# A nanobody against a molybdopterin synthase sulfur carrier subunit

The surface this nanobody covers is a patch of loops and helical segments, where alanines, prolines and histidines lie alongside an aspartate. It belongs to the molybdopterin synthase sulfur carrier subunit of a Vulcanimicrobiota bacterium. All structures and binding outcomes here are computed predictions, not measurements.

Target sequence: MRRISSDEAHGFPPDVWYMLEPNMKVTVRFFASHREATGCASYGADVPHGACAADVLSQLCETFPRLQPLAHNAAFAINQTQVAPASPLHDGDELAVLPPMAGG

Starting nanobody: QVQLVESGGGLVQAGGSLRLSCAASGFLSDDTLTRWYRQAPGKEREWVAAIDNSDGSTYYADSVKGRFTISRDNAKNTVYLQMNSLKPEDTAVYYCNVLDFIGGAFGKHYWGQGTQVTVSA

Predicted complex (target, then binder):
């Protein structure tokens, strides 16, 4: 009898696979409805190298499911500078998850 | 549906060079992030490099900075990884990942099946 199935040898679906060993620490800041959805203003996240702001938010939605309906138009800042969702994080960075641009 | 095909892998002596290609077929928006990952035998998959299609910004892991260059040929919808000064520790299967932001901040991920790079001492 085989002790490991072929699907265990290949592991997980492709979109889970990029979430490798977490080897960076980032501080995530939540505001407004995002703060209400998470119940916290600040959260320490462990993420793999190469993660972008969008990846971190995707991971956070697994931890805080109430974020999921709010995530589609989130804006981001890294170390108080507004960035694109594709912008990479580095160890020790602060990621702010912001509501969409107000004004309208 | 999107398919990614990596190519350009092979066997090379330490100090040599290879250029990997990641060619996309199917529909991708103009707002994409292409990343290279690699996985050596018995190790976890690790990030290597990224290029943001929207503005051409490039990013590298510390272990490859100065040796590898990621670039994009817009006409061919292909991303390249030029790997110079190769070392035995660069031996791995190299995977292309595309994150397409068409669906908003989450985006949608696509993965290729990988190309083998082997660097002999």
């Amino acid at each position: 009898m085989r002790r490991i199935s072929s699907d265990e040898a290949h592991g997980f679906p492709p979109d889970v696979w990029y979430m490798l060993e977490p080897n960076m620490k980032v501080t995530v800041r939540f505001f407004a409805s995002h703060r209400e959805a998470t119940g916290c203003a600040s959260y320490g996240a462990d993420v793999p190298h190469g993660a972008c702001a969008a990846d971190v938010l995707s991971q956070l939605c697994e931890t805080f499911p109430r974020l999921q309906p709010l995530a589609h138009n989130a804006a981001f800042a890294i170390n108080q500078t507004q960035v694109a969702p594709a912008s990479p994080l580095h160890d020790g960075d602060e990621l702010a998850v912001l509501p969409p641009m107000a004004g309208g | 549906q999107v398919q990614l095909v990596e190519s350009g892998g092979g066997l090379v002596q330490a100090g040599g060079s290879l250029r990997l290609s990641c060619a996309a077929s199917g529909f991708l928006s103009d707002d994409t992030l292409t990343r290279w990952y690699r996985q050596a035998p018995g190790k976890e998959r690790e990030w290597v490099a990224a290029i943001d299609n929207s503005d051409g910004s490039t990013y590298y892991a510390d272990s490859v900075k100065g040796r590898f260059t990621i670039s994009r040929d817009n006409a061919k919808n292909t991303v390249y990884l030029q790997m110079n000064s190769l070392k035995p520790e660069d031996t791995a299967v190299y995977y292309c990942n595309v994150l397409d932001f068409i669906g908003g901040a989450f985006g949608k991920h696509y993965w290729g099946q990988g190309t083998q790079v082997t660097v002999s001492a």

Numbering runs sequentially along each chain, not by an antibody scheme. Each variant is built on and compared with the baseline, meaning the best design so far.

## The CDRs around target C52, D55 and A86

The first variant combines L to Y at position 33 in CDR1 with two CDR3 changes, L to K at position 99 and G to P at position 104. Binder L33 rests against target C52 and A86, while binder L99 grazes target C52 and D55, and binder G104 grazes target H72. Predicted binding is greatly reduced, and no reliable pose emerges. Extra bulk, a new charge or a stiffer backbone could each be responsible, and this variant cannot separate them.

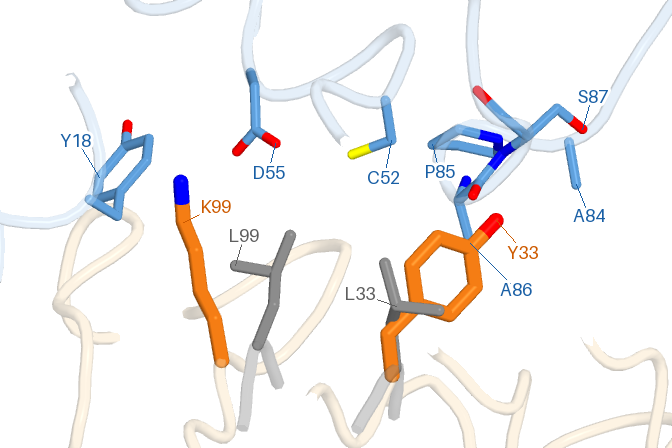
L to K at position 99 and L to Y at position 33 are overlaid on the earlier pose near target C52, D55 and A86, with old side chains gray, new ones orange and target residues blue. Throughout, dashed lines are the polar contacts of just the one model drawn; the discussion ignores those that don't recur across predictions.

Next is R to S at position 35 in CDR1. The arginine forms a salt bridge with target D55 and a hydrogen bond to the backbone of target G50. This variant comes out far behind in the prediction and cannot be placed with confidence. Serine is short and uncharged, so it probably replaces neither interaction.

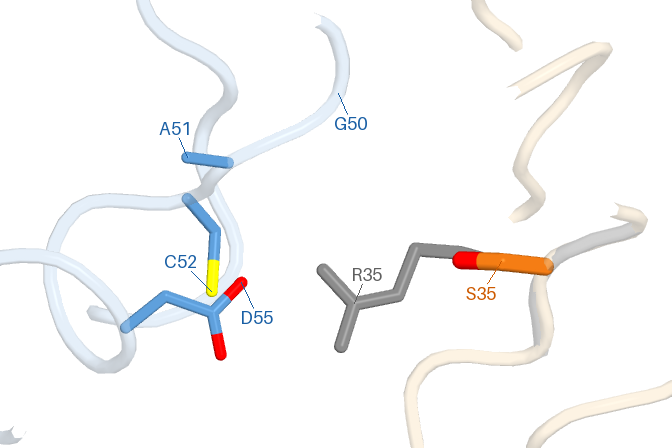
R to S at position 35 is overlaid on the earlier pose beside target G50 and D55.

In CDR3, F to W at position 101 changes a ring that lies against target A54, P85 and A86. The variant is predicted to bind much more weakly. With no dependable pose, the cause is uncertain, but these small nonpolar residues may form a surface that fits a phenyl ring better than a larger indole.

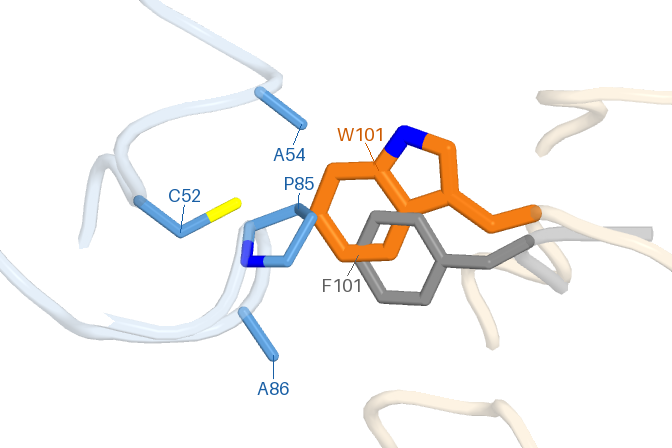
F to W at position 101 is overlaid on the earlier pose near target A54, P85 and A86.

## CDR2 at target P88, and CDR1 at target D55

Y to M at position 59 replaces a CDR2 tyrosine that leans on target P88. Predicted binding is reduced, and the binder's placement becomes uncertain. Aromatic rings often sit well against proline, and a flexible methionine may be a poor substitute for that flat face.

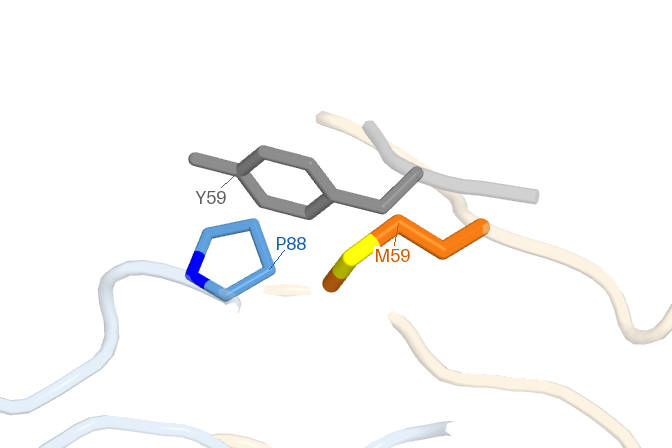
Y to M at position 59 is shown with target P88.

Y to R at position 59 replaces the same tyrosine beside target P88. This variant comes out ahead in the prediction and becomes the baseline. Arginine keeps the proline contact. Elsewhere, binder F106 trades target Q68 for H72, and binder R45 leaves target L20. Arginine offers a long stem for packing and a charged tip, although the contacts at this stage do not clearly explain the gain.

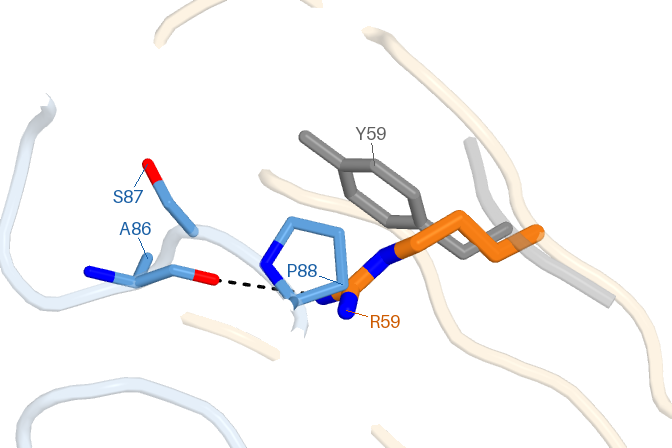
Y to R at position 59 appears beside target A86, S87 and P88.

R to M at position 35 changes the arginine that links to target D55 and the G50 backbone. The change is predicted to destabilize the complex severely, leaving no trustworthy pose. Methionine retains much of arginine's length yet shares serine's fate, which suggests that the charged, hydrogen-bonding tip is what matters.

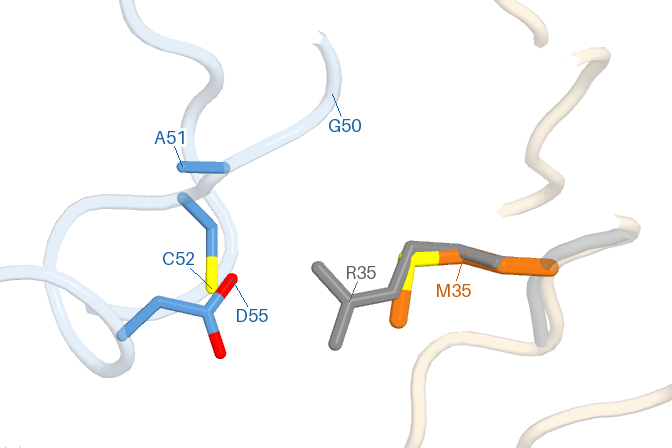
R to M at position 35 is overlaid on the earlier pose near target G50, C52 and D55.

## CDR3 beside target H72

A to L at position 105 enlarges a residue that touches target F76 and shares a backbone-to-backbone hydrogen bond with target H72. The variant is predicted to bind more weakly. Leucine reaches target A71, H72, A74 and P85, and binder F106 regains target Q68, but both of alanine's interactions disappear. The extra bulk probably holds the backbones apart, so touching more residues need not mean a better fit.

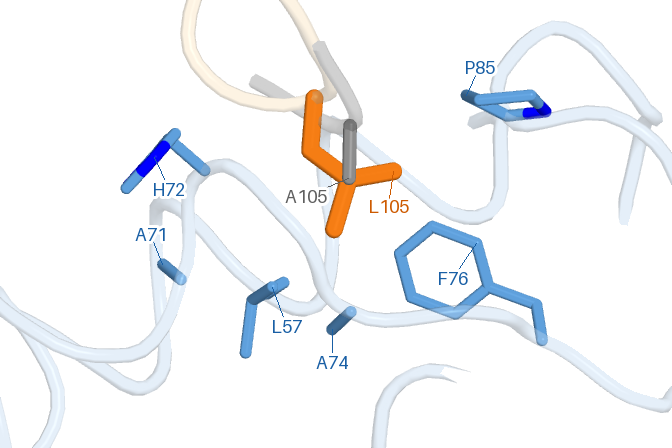
A to L at position 105 is shown among target A71, H72, A74, F76 and P85.

Next door, G to V at position 104 adds a side chain where glycine only brushes target H72. Predicted binding is sharply reduced. Valine now sits against that histidine, while binder F106 loses its contact with it. The loop may need glycine's backbone freedom, which a branched residue restricts.

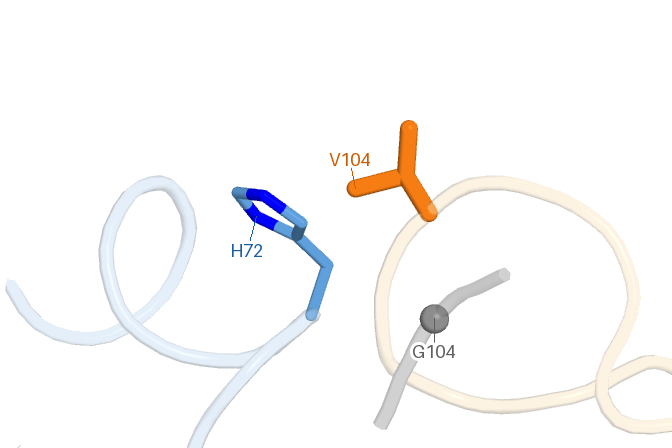
G to V at position 104 is shown at target H72, with the old binder overlaid on the new pose.

## The stretch from target C52 to D55

L to Y at position 99 replaces a leucine in marginal contact with target C52, A54 and D55. It comes out behind in the prediction. Tyrosine makes fuller contact with target C52 and A54, so the contacts alone do not account for the loss.

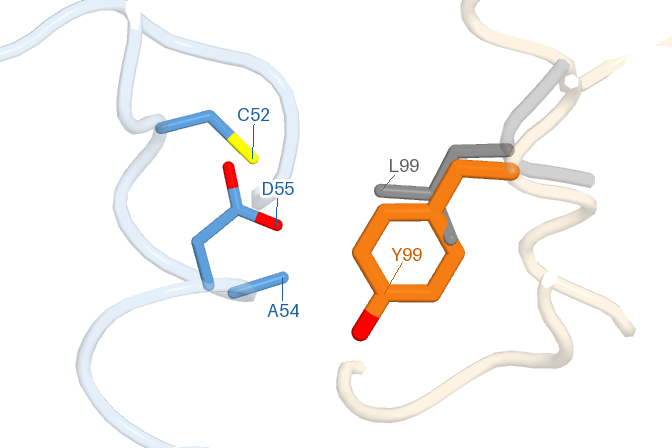
L to Y at position 99 appears with target C52, A54 and D55.

L to N at position 33 alters the CDR1 leucine lying against target C52 and A86. The variant is predicted to bind far more weakly and has no reliable pose. Asparagine is close to leucine in size but polar, and burying its amide against these largely nonpolar partners is probably costly.

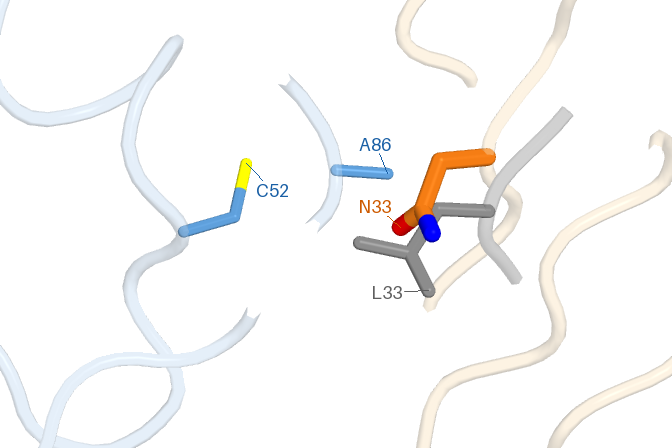
L to N at position 33 is shown beside target C52 and A86.

H to R at position 109 changes a CDR3 histidine that hydrogen-bonds to target D55. Predicted binding is improved, and R109 joins R59 in the baseline. The new arginine forms a salt bridge with target D55 and a hydrogen bond to the backbone of target A54. Binder A105 also picks up target P85, while binder R35 loses its bond to target G50. A longer, reliably positive side chain probably suits the aspartate better than a mostly neutral histidine does.

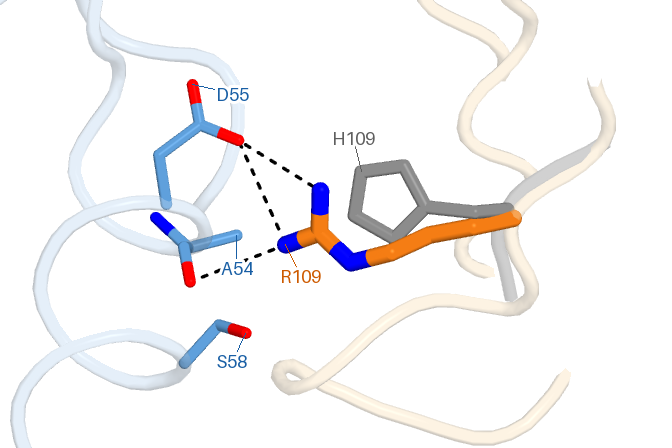
H to R at position 109 is shown near target A54, D55 and S58, with the old binder overlaid on the new pose.

G to P at position 107 stiffens CDR3 at a residue with no consistent target contact. Predicted binding is essentially unchanged, so the baseline keeps glycine. The pose shifts and proline meets target A54. Binder R35 recovers its bond to target G50, and framework residues Y37 and R45 reach target L20 and F12, respectively. However, binder F106 loses target L57, and binder R109 loses its bond to target A54. The gains and losses may simply cancel.

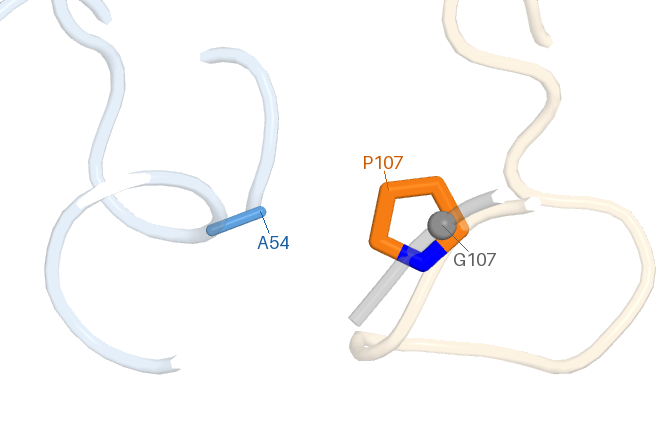
G to P at position 107 is shown at target A54, with the old binder overlaid on the new pose.

## CDR2 and the loop around target A86

R to Y at position 59 restores the original residue. In the current baseline, the arginine touches target P88 and also hydrogen-bonds to the backbone of target A86. The reversion comes out far behind in the prediction, with no convincing placement. Tyrosine's rigid ring may be unable to bring a donor to the same backbone site.

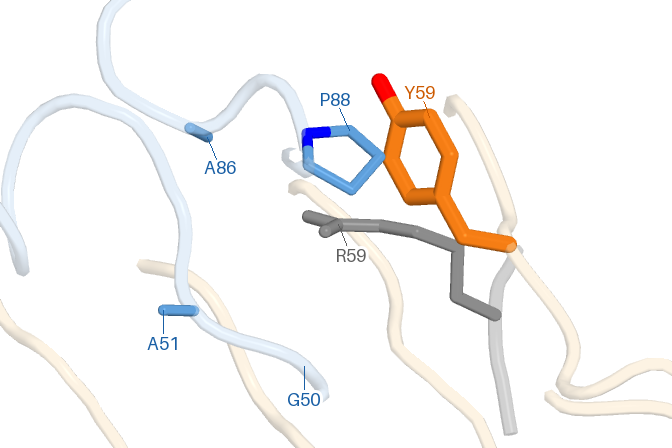
R to Y at position 59 appears with target G50, A51, A86 and P88.

R to L at position 59 puts a purely nonpolar residue in place of that arginine at target A86 and P88. This is predicted to destabilize the complex greatly, and the pose is again uncertain. Leucine's side chain cannot hydrogen-bond. Taken with the methionine result, this suggests that hydrophobic contact alone is not enough here.

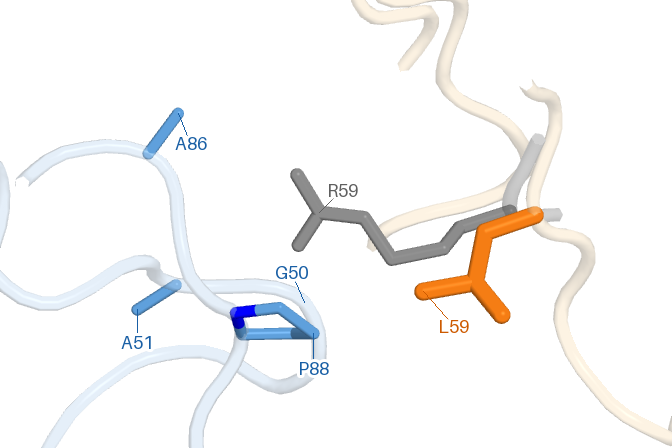
R to L at position 59 is shown near target G50, A51, A86 and P88.

## CDR3 along the target's helices

Three changes come together: F to V at position 106, G to P at position 107 and K to N at position 108. Binder F106 lies across target L57, S58, C61 and A71, while the other two residues have no lasting contact. The variant is predicted to bind more tightly, and all three changes enter the baseline.

In the shifted pose, valine touches only target A71, proline meets target A54, and asparagine has no steady partner. Binder R35 regains its bond to target G50, and binder A105 leaves target P85. Proline alone makes little predicted difference, so the benefit seems to need at least one of the other changes. A smaller residue next to a stiffer backbone may help the loop settle, but no single change can be credited.

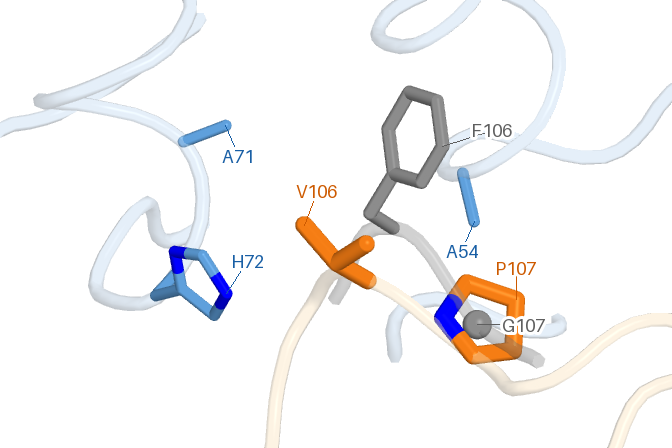
F to V at position 106 and G to P at position 107 are shown near target A54, A71 and H72, with the old binder overlaid on the new pose.

On this baseline, L to Y at position 99 replaces a leucine that just skims target C52 and D55. The variant comes out about level in the prediction, and leucine stays. The pose moves, with tyrosine contacting both residues and hydrogen-bonding to the aspartate. Meanwhile, binder R109 loses its salt bridge and binder P107 loses target A54. Tyrosine appears to trade one set of interactions for another, and it brings no predicted gain in either background.

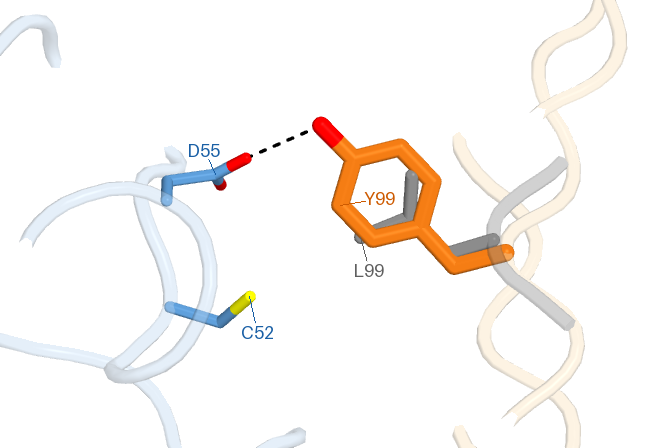
L to Y at position 99 is shown with target C52 and D55.

## CDR2 along target A86 to H90

D to S at position 52 shortens and neutralizes a binder residue in glancing contact with target A86. Predicted binding is reduced. Serine makes no consistent target contact, and the pose shifts. So light a contact hardly explains the result, though the aspartate might help hold CDR2 in shape.

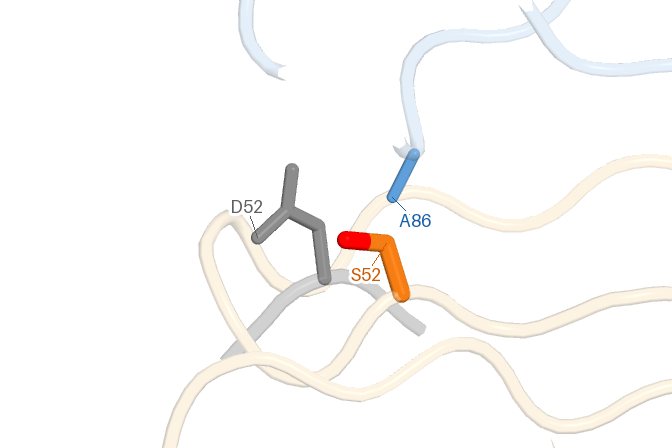
D to S at position 52 appears beside target A86.

R to Y at position 59 now replaces an arginine that lies against target P88 and H90 and hydrogen-bonds to the histidine. The variant is predicted to bind more weakly, so arginine stays. Tyrosine keeps only the proline contact, while framework residues Y37 and R45 both reach target L20. Arginine's advantage plausibly comes from covering the proline while its flexible tip can reach a polar partner, which varies with the pose.

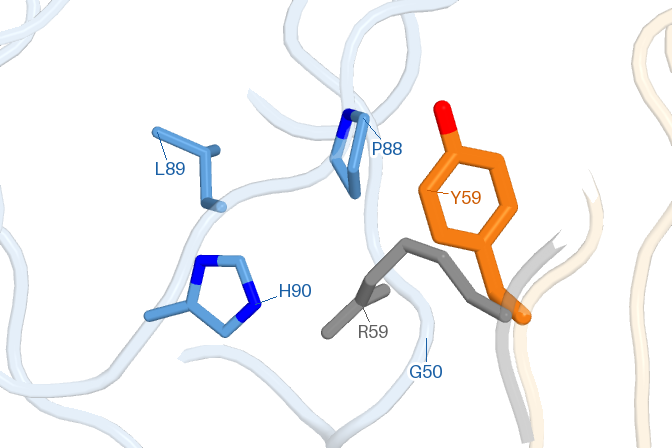
R to Y at position 59 is shown with target P88, L89 and H90.

## The whole interface

The best design carries Y to R at position 59, F to V at position 106, G to P at position 107, K to N at position 108 and H to R at position 109. It comes out far ahead of the starting nanobody in the prediction, and its interface is modelled with confidence.

Final nanobody: QVQLVESGGGLVQAGGSLRLSCAASGFLSDDTLTRWYRQAPGKEREWVAAIDNSDGSTRYADSVKGRFTISRDNAKNTVYLQMNSLKPEDTAVYYCNVLDFIGGAVPNRYWGQGTQVTVSA

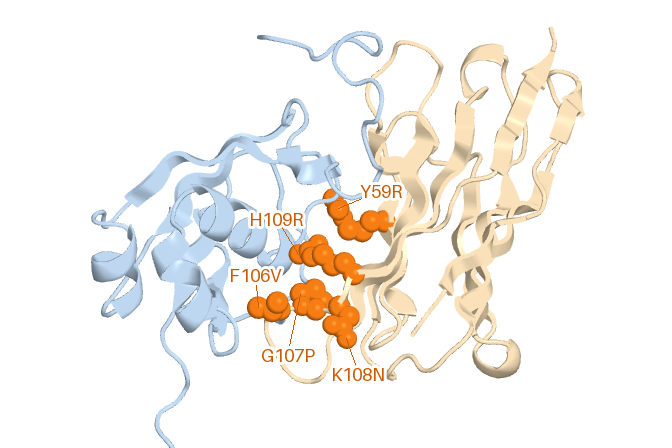
The final complex shows the target in pale blue and the binder in pale orange, with side chains that differ from the start as orange spheres.

The predictions favor arginine at three binder positions. R35 and R109 both pair with target D55 and bond to the target backbone at G50 and A54, respectively, while binder R59 covers target P88 and bonds to target H90.

Around these, they favor closely fitted nonpolar residues: binder L33 on target C52 and A86, and binder F101 on target A54, P85 and A86. Framework W47 covers target H49 and G50, though no variant tests it. Near target H72, the preference is for small binder residues, G104 and A105, with the backbone hydrogen bond intact. Binder V106, P107 and N108 are supported only as a set.

The predictions argue against removing the positive charge at binder position 35 or 59, putting a polar residue at 33, swapping the aspartate at 52 for serine, or adding bulk at 101, 104 or 105. At position 99, leucine does at least as well as tyrosine, despite touching the target less.